Editing a nanobody against ribonuclease VapC

The target is ribonuclease VapC from Actinomycetes: MPEAVLDNSAYARIRTTPAVRDAVLEYVGSPLHTLRSVLVQRMEIGVSARDVAEYDAGMSVLAGMPVLPQTDAVVAVAHEMQRALVQRGTHRGPKVVDVVIAATALVHDAEVLHYDADYDLIADAEPRLRTRWVVPRGSVA

The starting nanobody, numbered sequentially along its chain, is: EVQLVESGGGLVQTGDSLRLSCAASGSTLNPDLMAWFRQAPGKQRELVARVDVFGSTEYADFAKVRFTISRDTAKQTVYLQMSSLRPEDTAVYYCAVELLFVEYWGQGTQVTVSS

Predicted complex (target, then binder):
């Protein structure tokens, strides 16, 4: 059963970019696709809010996405991913929170649905990670 | 596409109770907000009640005492329990939901309260 984490890079574009909103609606329109959440991904969406009303709206959307737990296995995988990025010399590209999101998704056999090239860097370092550009790269701002 | 199926309307007597239901389908993500509106002949559509995903509710003044909104998140269904119905409650009752900042509306269900 395909599960995905909706990264803030995609979420943040839902209000401003109809192509992204429509792609997310299409993703959840399939009975085979389910959205899940990750603690740091929820917090990233939260910190992006400009006021309490926007914050509450984001939390309302996230409430429909059950949390993938950050277990000891996630901690281990996150460090392994970071080490692999160091070996490739690309570790300063992705944010720390992106690595945590990716590690959590990998441990729980979920993909990352995003609009952030940094997930390509993480996937290069850890080929088992499944990532998906929510819309083709470069098709929107 | 999200679809809304309303049920539970009909003809009832003053003082009766009635329970409206509205099931959302077509998305694996629950709606952020679910609500009931009503429109009586010759009047503007008005909010009856709404409930968010956390269970927090808001009621119009006319509904606060006699109506209860609730939702079943697992079924993506919202309910309106209407008690002590009066002729002035006669209206088409509409289900509305918000998902990813898009608003969806049902076709409405007629509630008629006779004296």
């Amino acid at each position: 059963m395909p599960e995905a984490v909706l990264d803030n890079s995609a979420y943040a574009r839902i209000r401003t970019t109809p192509a992204v909103r429509d792609a997310v609606l299409e993703y959840v329109g399939s009975p085979l696709h389910t959205l899940r959440s990750v603690l740091v991904q929820r917090m990233e969406i939260g910190v992006s809010a400009r006021d309490v009303a926007e914050y509450d709206a984001g939390m309302s959307v996230l409430a429909g996405m059950p949390v993938l737990p950050q277990t000891d296995a996630v901690v281990a995988v996150a460090h392994e991913m970071q080490r692999a990025l160091v070996q490739r010399g690309t570790h300063r590209g992705p944010k720390v929170v992106d690595v945590v999101i990716a590690a959590t998704a990998l441990v729980h056999d979920a993909e990352v649905l995003h609009y952030d090239a940094d997930y390509d860097l993480i996937a290069d370092a850890e080929p088992r990670l499944r990532t998906r550009w929510v819309v083709p790269r470069g098709s929107v701002a | 596409e999200v679809q809304l199926v309303e049920s539970g309307g009909g003809l009832v007597q003053t003082g009766d109770s009635l329970r409206l239901s509205c099931a959302a389908s077509g998305s694996t993500l629950n709606p952020d907000l679910m609500a009931w509106f009503r429109q009586a002949p010759g009047k503007q559509r008005e909010l009856v009640a709404r409930v968010d995903v956390f269970g927090s509710t808001e009621y119009a003044d006319f509904a606060k005492v006699r109506f209860t909104i609730s939702r079943d998140t697992a079924k993506q269904t919202v309910y309106l329990q209407m008690s002590s119905l009066r002729p002035e409650d006669t209206a088409v009752y509409y289900c509305a939901v918000e998902l990813l900042f898009v608003e969806y509306w049902g076709q409405g269900t007629q509630v008629t309260v006779s004296s």

Every structure and change in binding described here is a computed prediction, not a measurement.

1. What happens when the binder takes Leu29→Phe in CDR1 and Val53→Thr in CDR2? Predicted affinity is lower than for the starting design, which remains the running best. Phe29 keeps leucine's contacts with target Val28, Gly64 and Met65 and adds Val61. Thr53 trades packing against target Ser60 and Ala63 for hydrogen bonds to Ser60. Binder Ser27 gains a hydrogen bond too, but Leu99 and Leu100 lose touch with target Leu25 and Val24, respectively. The lost packing may outweigh the gains, though neither edit can be singled out.

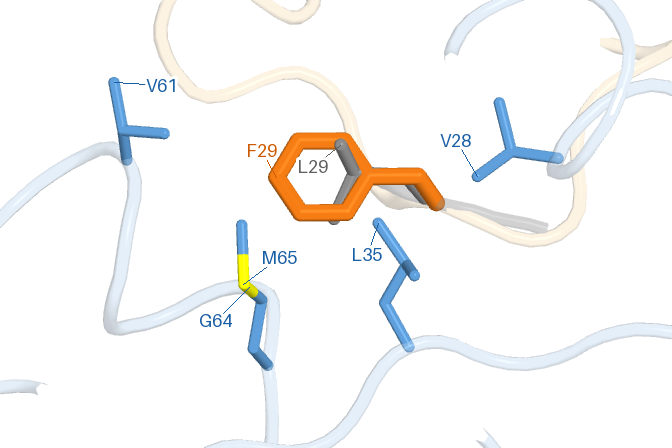
Leu29→Phe, with the old side chain gray and the new one orange, beside target Val28, Val61, Gly64 and Met65 in blue. In every panel, a dashed line is a polar contact in that particular model; the text goes by what most predictions agree on, which may be fewer bonds.

2. How does Thr28→Phe fare in CDR1? Predicted binding is greatly reduced. Thr28 hydrogen-bonds to the backbone of target Val28 and His33 and rests against Pro31 and His33, whereas the variant cannot be placed reliably on the target. Phenylalanine is bulkier and has no hydroxyl, so it probably disrupts this polar anchor.

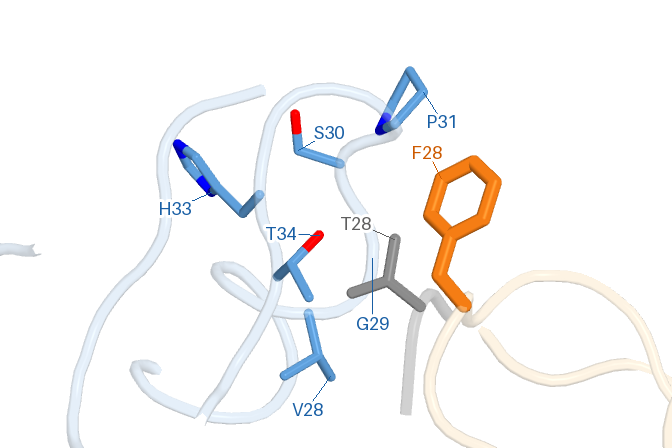
Thr28→Phe near target Val28, Pro31 and His33.

3. What do Leu100→Trp and Phe101→Gln do together in CDR3? They give much lower predicted affinity. In the running best, Leu100 nestles against target Ile14, Val24 and Leu25, and Phe101 against Ile14, Arg15 and Val61. The variant has no dependable binding geometry. Tryptophan may crowd this largely nonpolar helical surface, or polar glutamine may cover it poorly.

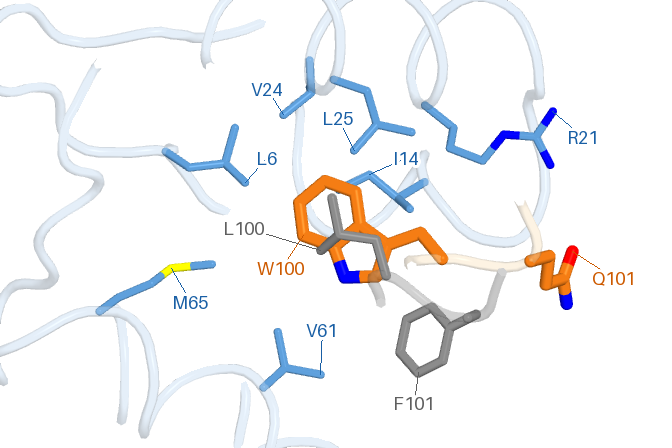
Leu100→Trp and Phe101→Gln among target Ile14, Val24, Leu25 and Val61.

4. What follows from Ser27→Thr in CDR1 with Phe101→Ile in CDR3? Predicted affinity is far lower, and the binder's placement becomes uncertain. Ser27 only grazes target Val28 and Gly29, so it is tempting to blame the loss of the Phe101 ring from target Ile14 and Arg15. A paired change cannot establish that.

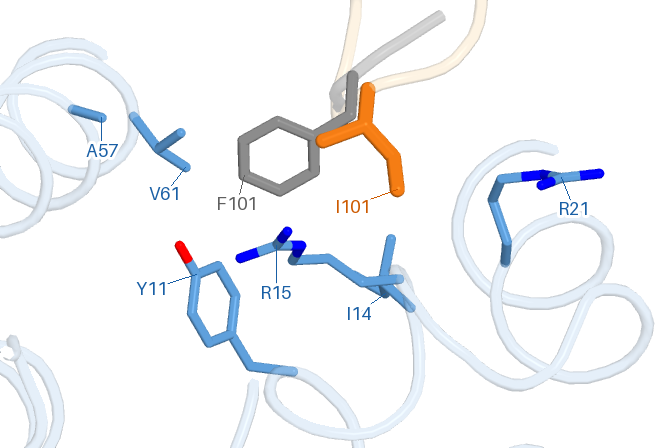
Phe101→Ile beside target Tyr11, Ile14, Arg15 and Val61.

5. How does the binder respond to Ser27→Tyr with Leu100→Ile? Its predicted binding is sharply reduced, and no convincing complex emerges. Tyrosine puts a large ring where serine skims the target, while isoleucine moves a branch closer to the backbone at the position facing target Ile14, Val24 and Leu25. Either could disturb the fit.

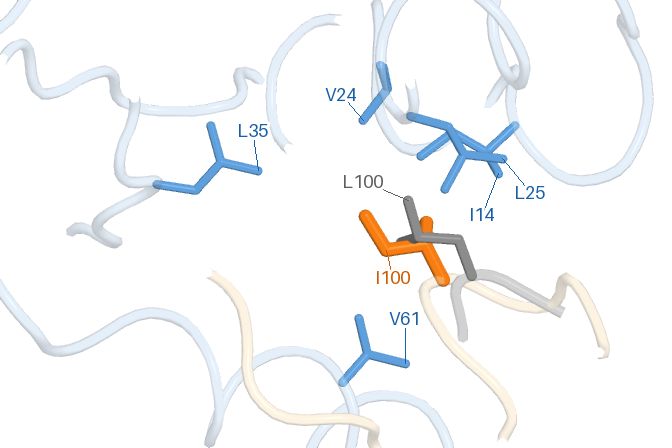
Leu100→Ile with target Ile14, Val24, Leu25 and Leu35.

6. What does Thr28→Ile do on its own? Predicted affinity is much lower, with no trustworthy arrangement of the two proteins. Isoleucine branches like threonine but lacks the hydroxyl that can bond to the target backbone at Val28 and His33. Taken with the phenylalanine variant, this suggests that position 28 needs a small hydrogen-bonding side chain.

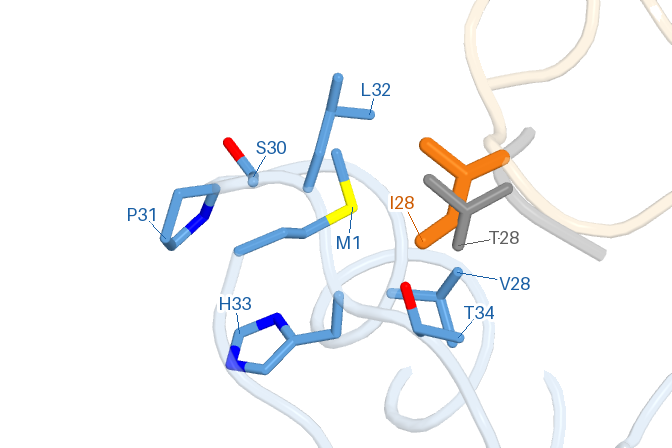
Thr28→Ile near target Val28, Ser30, Pro31 and His33.

7. What comes of pairing Leu99→Val with Leu100→Trp in CDR3? The result is greatly reduced predicted binding. Both leucines touch target Leu25 in the running best, but the variant's contacts are too uncertain to read. Shortening one side chain and enlarging its neighbor plausibly spoils their match to the target helix, although both remain hydrophobic.

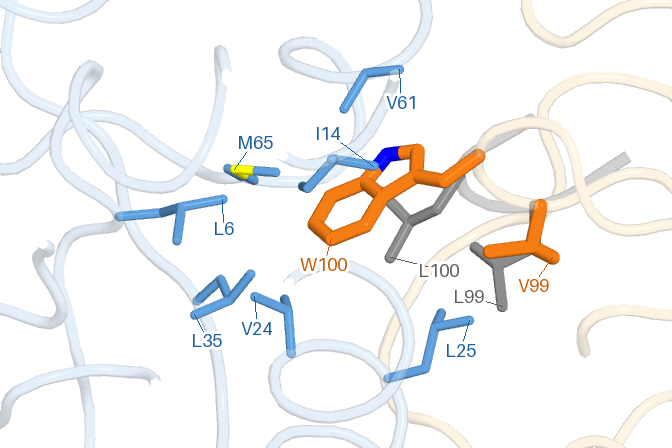
Leu99→Val and Leu100→Trp beside target Ile14, Val24 and Leu25.

8. How do Leu100→Thr and Phe101→Lys compare with the running best? Predicted affinity is far lower, and the binder finds no well-defined position. A small polar residue and a positive one replace the side chains covering target Ile14, Val24, Leu25 and Val61. That likely sacrifices hydrophobic burial, and target Arg15 may also repel the lysine.

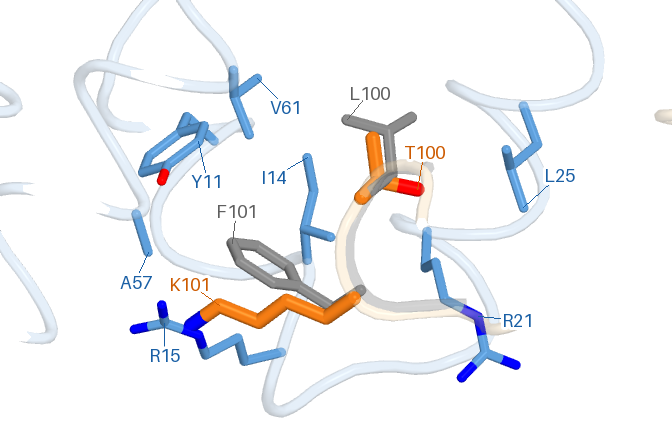
Leu100→Thr and Phe101→Lys, overlaid on the earlier design's pose, with target Ile14, Arg15, Leu25 and Val61.

9. What is the effect of Ser27→Asp alone? Predicted binding is strongly reduced, and the complex is no longer modelled with confidence. Serine's faint contact with target Val28 and Gly29 does not explain so large a change. The added charge or an altered CDR1 shape might be responsible.

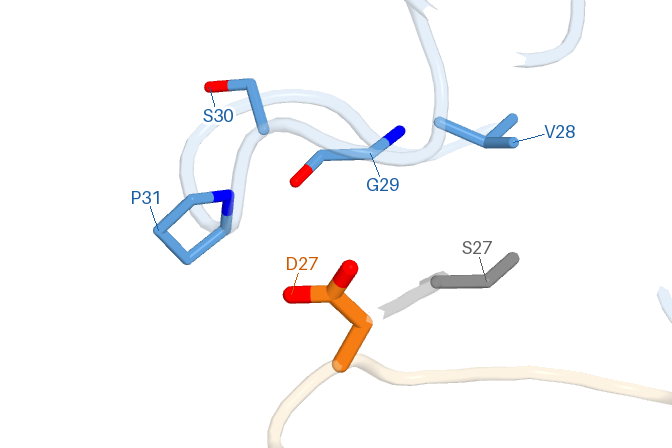
Ser27→Asp, overlaid on the earlier design's pose, near target Val28, Gly29, Ser30 and Pro31.

10. Where does Leu29→Tyr take the design? It leads to much lower predicted affinity, so the starting design is still the running best. Leu29 lies against target Val28, Gly64 and Met65, while the tyrosine variant has no reliable placement. This nonpolar patch may accommodate a larger ring and its hydroxyl poorly.

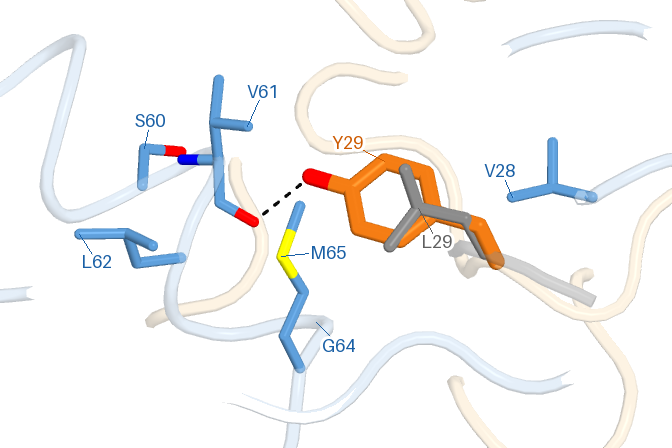
Leu29→Tyr among target Val28, Val61, Gly64 and Met65.

11. What happens with Val53→Leu and Phe54→Leu in CDR2? Predicted affinity is much higher, and both edits enter the running best. Leu53 retains valine's packing against target Ser60 and Ala63, and its backbone now hydrogen-bonds to Ser60. Leu54 keeps phenylalanine's contacts with target Met59 and Ser60 but gives up Ala63, while binder Asp52 comes to rest against Ser60. The leucines may let the loop settle more snugly on this helix, though their separate contributions are unknown.

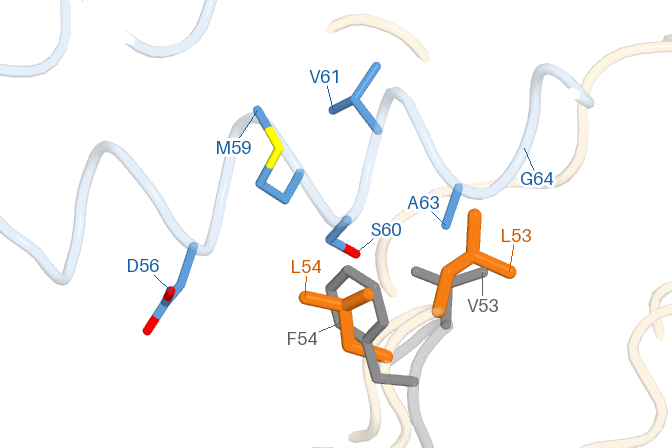
Val53→Leu and Phe54→Leu beside target Met59, Ser60 and Ala63.

12. How does Leu100→Ile fare as the only edit to this running best? Predicted binding is reduced, so Leu100 stays. Isoleucine touches the same target residues, Ile14, Val24 and Leu25, and binder Val102 gains contact with Leu25. The contacts therefore do not explain the loss, though leucine's shape may simply fit better.

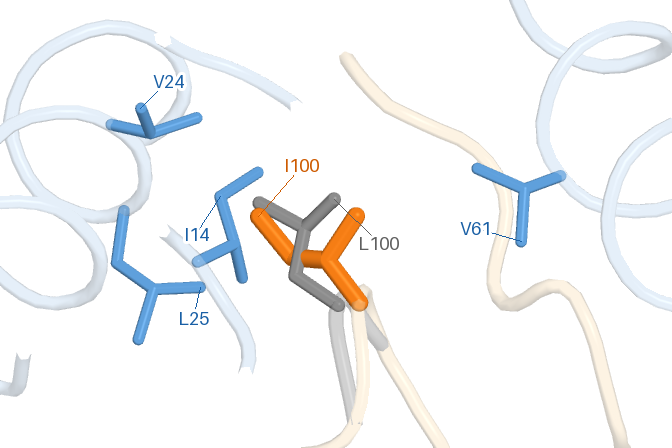
Leu100→Ile with target Ile14, Val24, Leu25 and Val61.

13. What does Asp32→Glu do in CDR1? Predicted binding is improved, and the edit is carried forward. In the running best, Asp32 touches target Val61 and hydrogen-bonds through its backbone to target Ser60. Glu32 keeps both interactions and adds packing against Ser60, while binder Phe101 regains its contact with target Val61. Since the charge is the same, the benefit probably comes from the reach of an extra methylene group.

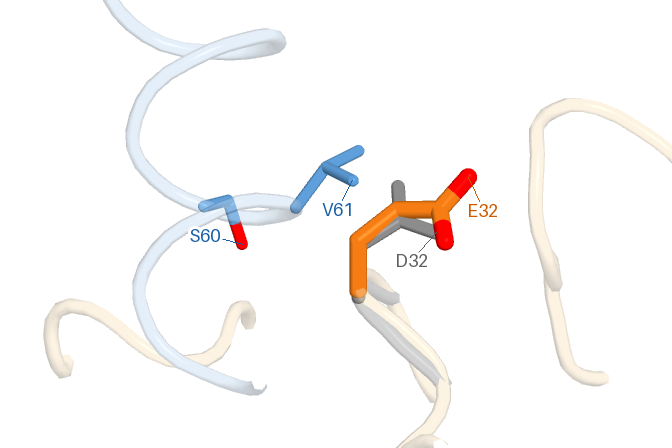
Asp32→Glu beside target Ser60 and Val61.

14. How does the design respond to Leu53→Arg in CDR2? Predicted affinity is far lower, and leucine is retained. Arginine hydrogen-bonds to the backbone of target Ser60 and Val61 and lies against Val61, Ala63 and Gly64. However, the backbones of binder residues 53 and 32 lose their bonds to target Ser60, binder Asp52 leaves that serine, and Glu32 leaves target Val61. The long, charged side chain seems to make its contacts at its neighbors' expense.

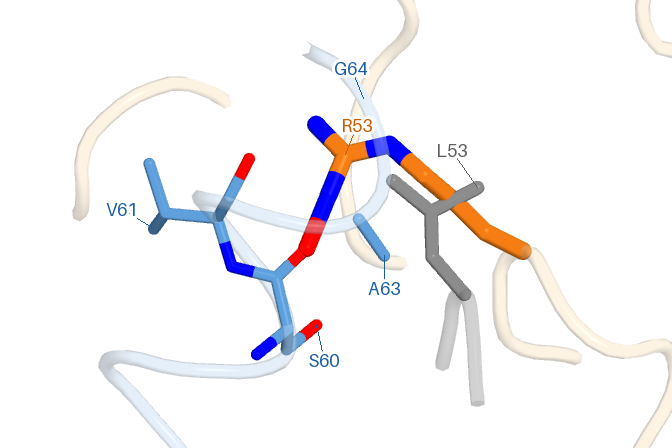
Leu53→Arg near target Ser60, Val61, Ala63 and Gly64.

15. What does Leu53→Trp bring to the same position? Predicted binding is greatly reduced, leaving the running best as it is. Tryptophan preserves leucine's interactions with target Ser60 and Ala63, reaches Gly64 and hydrogen-bonds to the Ala63 backbone, while binder Asp52 loses contact with Ser60. That loss hardly explains the size of the drop, but it is shared with the arginine variant and suggests that bulk here unsettles CDR2.

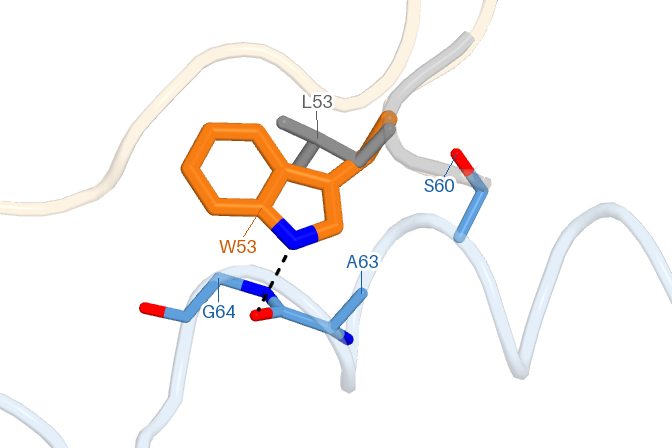
Leu53→Trp beside target Ser60, Ala63 and Gly64.

The best design overall carries Asp32→Glu, Val53→Leu and Phe54→Leu, with a confidently modelled interface and much higher predicted affinity than the start. Its sequence is: EVQLVESGGGLVQTGDSLRLSCAASGSTLNPELMAWFRQAPGKQRELVARVDLLGSTEYADFAKVRFTISRDTAKQTVYLQMSSLRPEDTAVYYCAVELLFVEYWGQGTQVTVSS

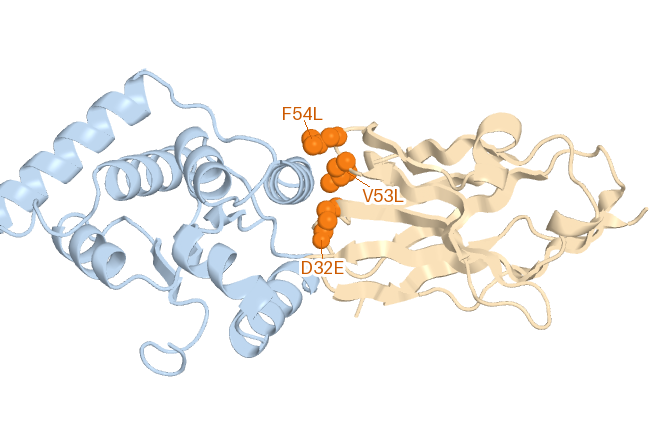
The whole final complex, with the target pale blue, the binder pale orange and the side chains that differ from the start as orange spheres.

Against this target, the predictions favor closely fitted nonpolar side chains supported by hydrogen bonds. In CDR1, they favor Thr28 bonding to the backbone of target Val28 and His33, Leu29 against target Val28, Gly64 and Met65, and a small, neutral serine at 27. Around target Ser60, they favor the binder's longer Glu32 and its Leu53 and Leu54 pair, with Asp52 in contact. In CDR3, the preferred set is Leu99 and Leu100 on the patch formed by target Ile14, Val24 and Leu25, aromatic Phe101 against target Tyr11, Ile14, Arg15 and Val61, and the unvaried Val102 beside target Arg21.

Single edits argue against aspartate at binder position 27, larger nonpolar residues at 28, tyrosine at 29, arginine or tryptophan at 53, and even isoleucine at 100. Polar or oversized replacements in CDR3 also look unfavorable, though that evidence comes only from paired edits. Extra contacts alone do not ensure higher predicted affinity, especially when neighboring residues lose theirs.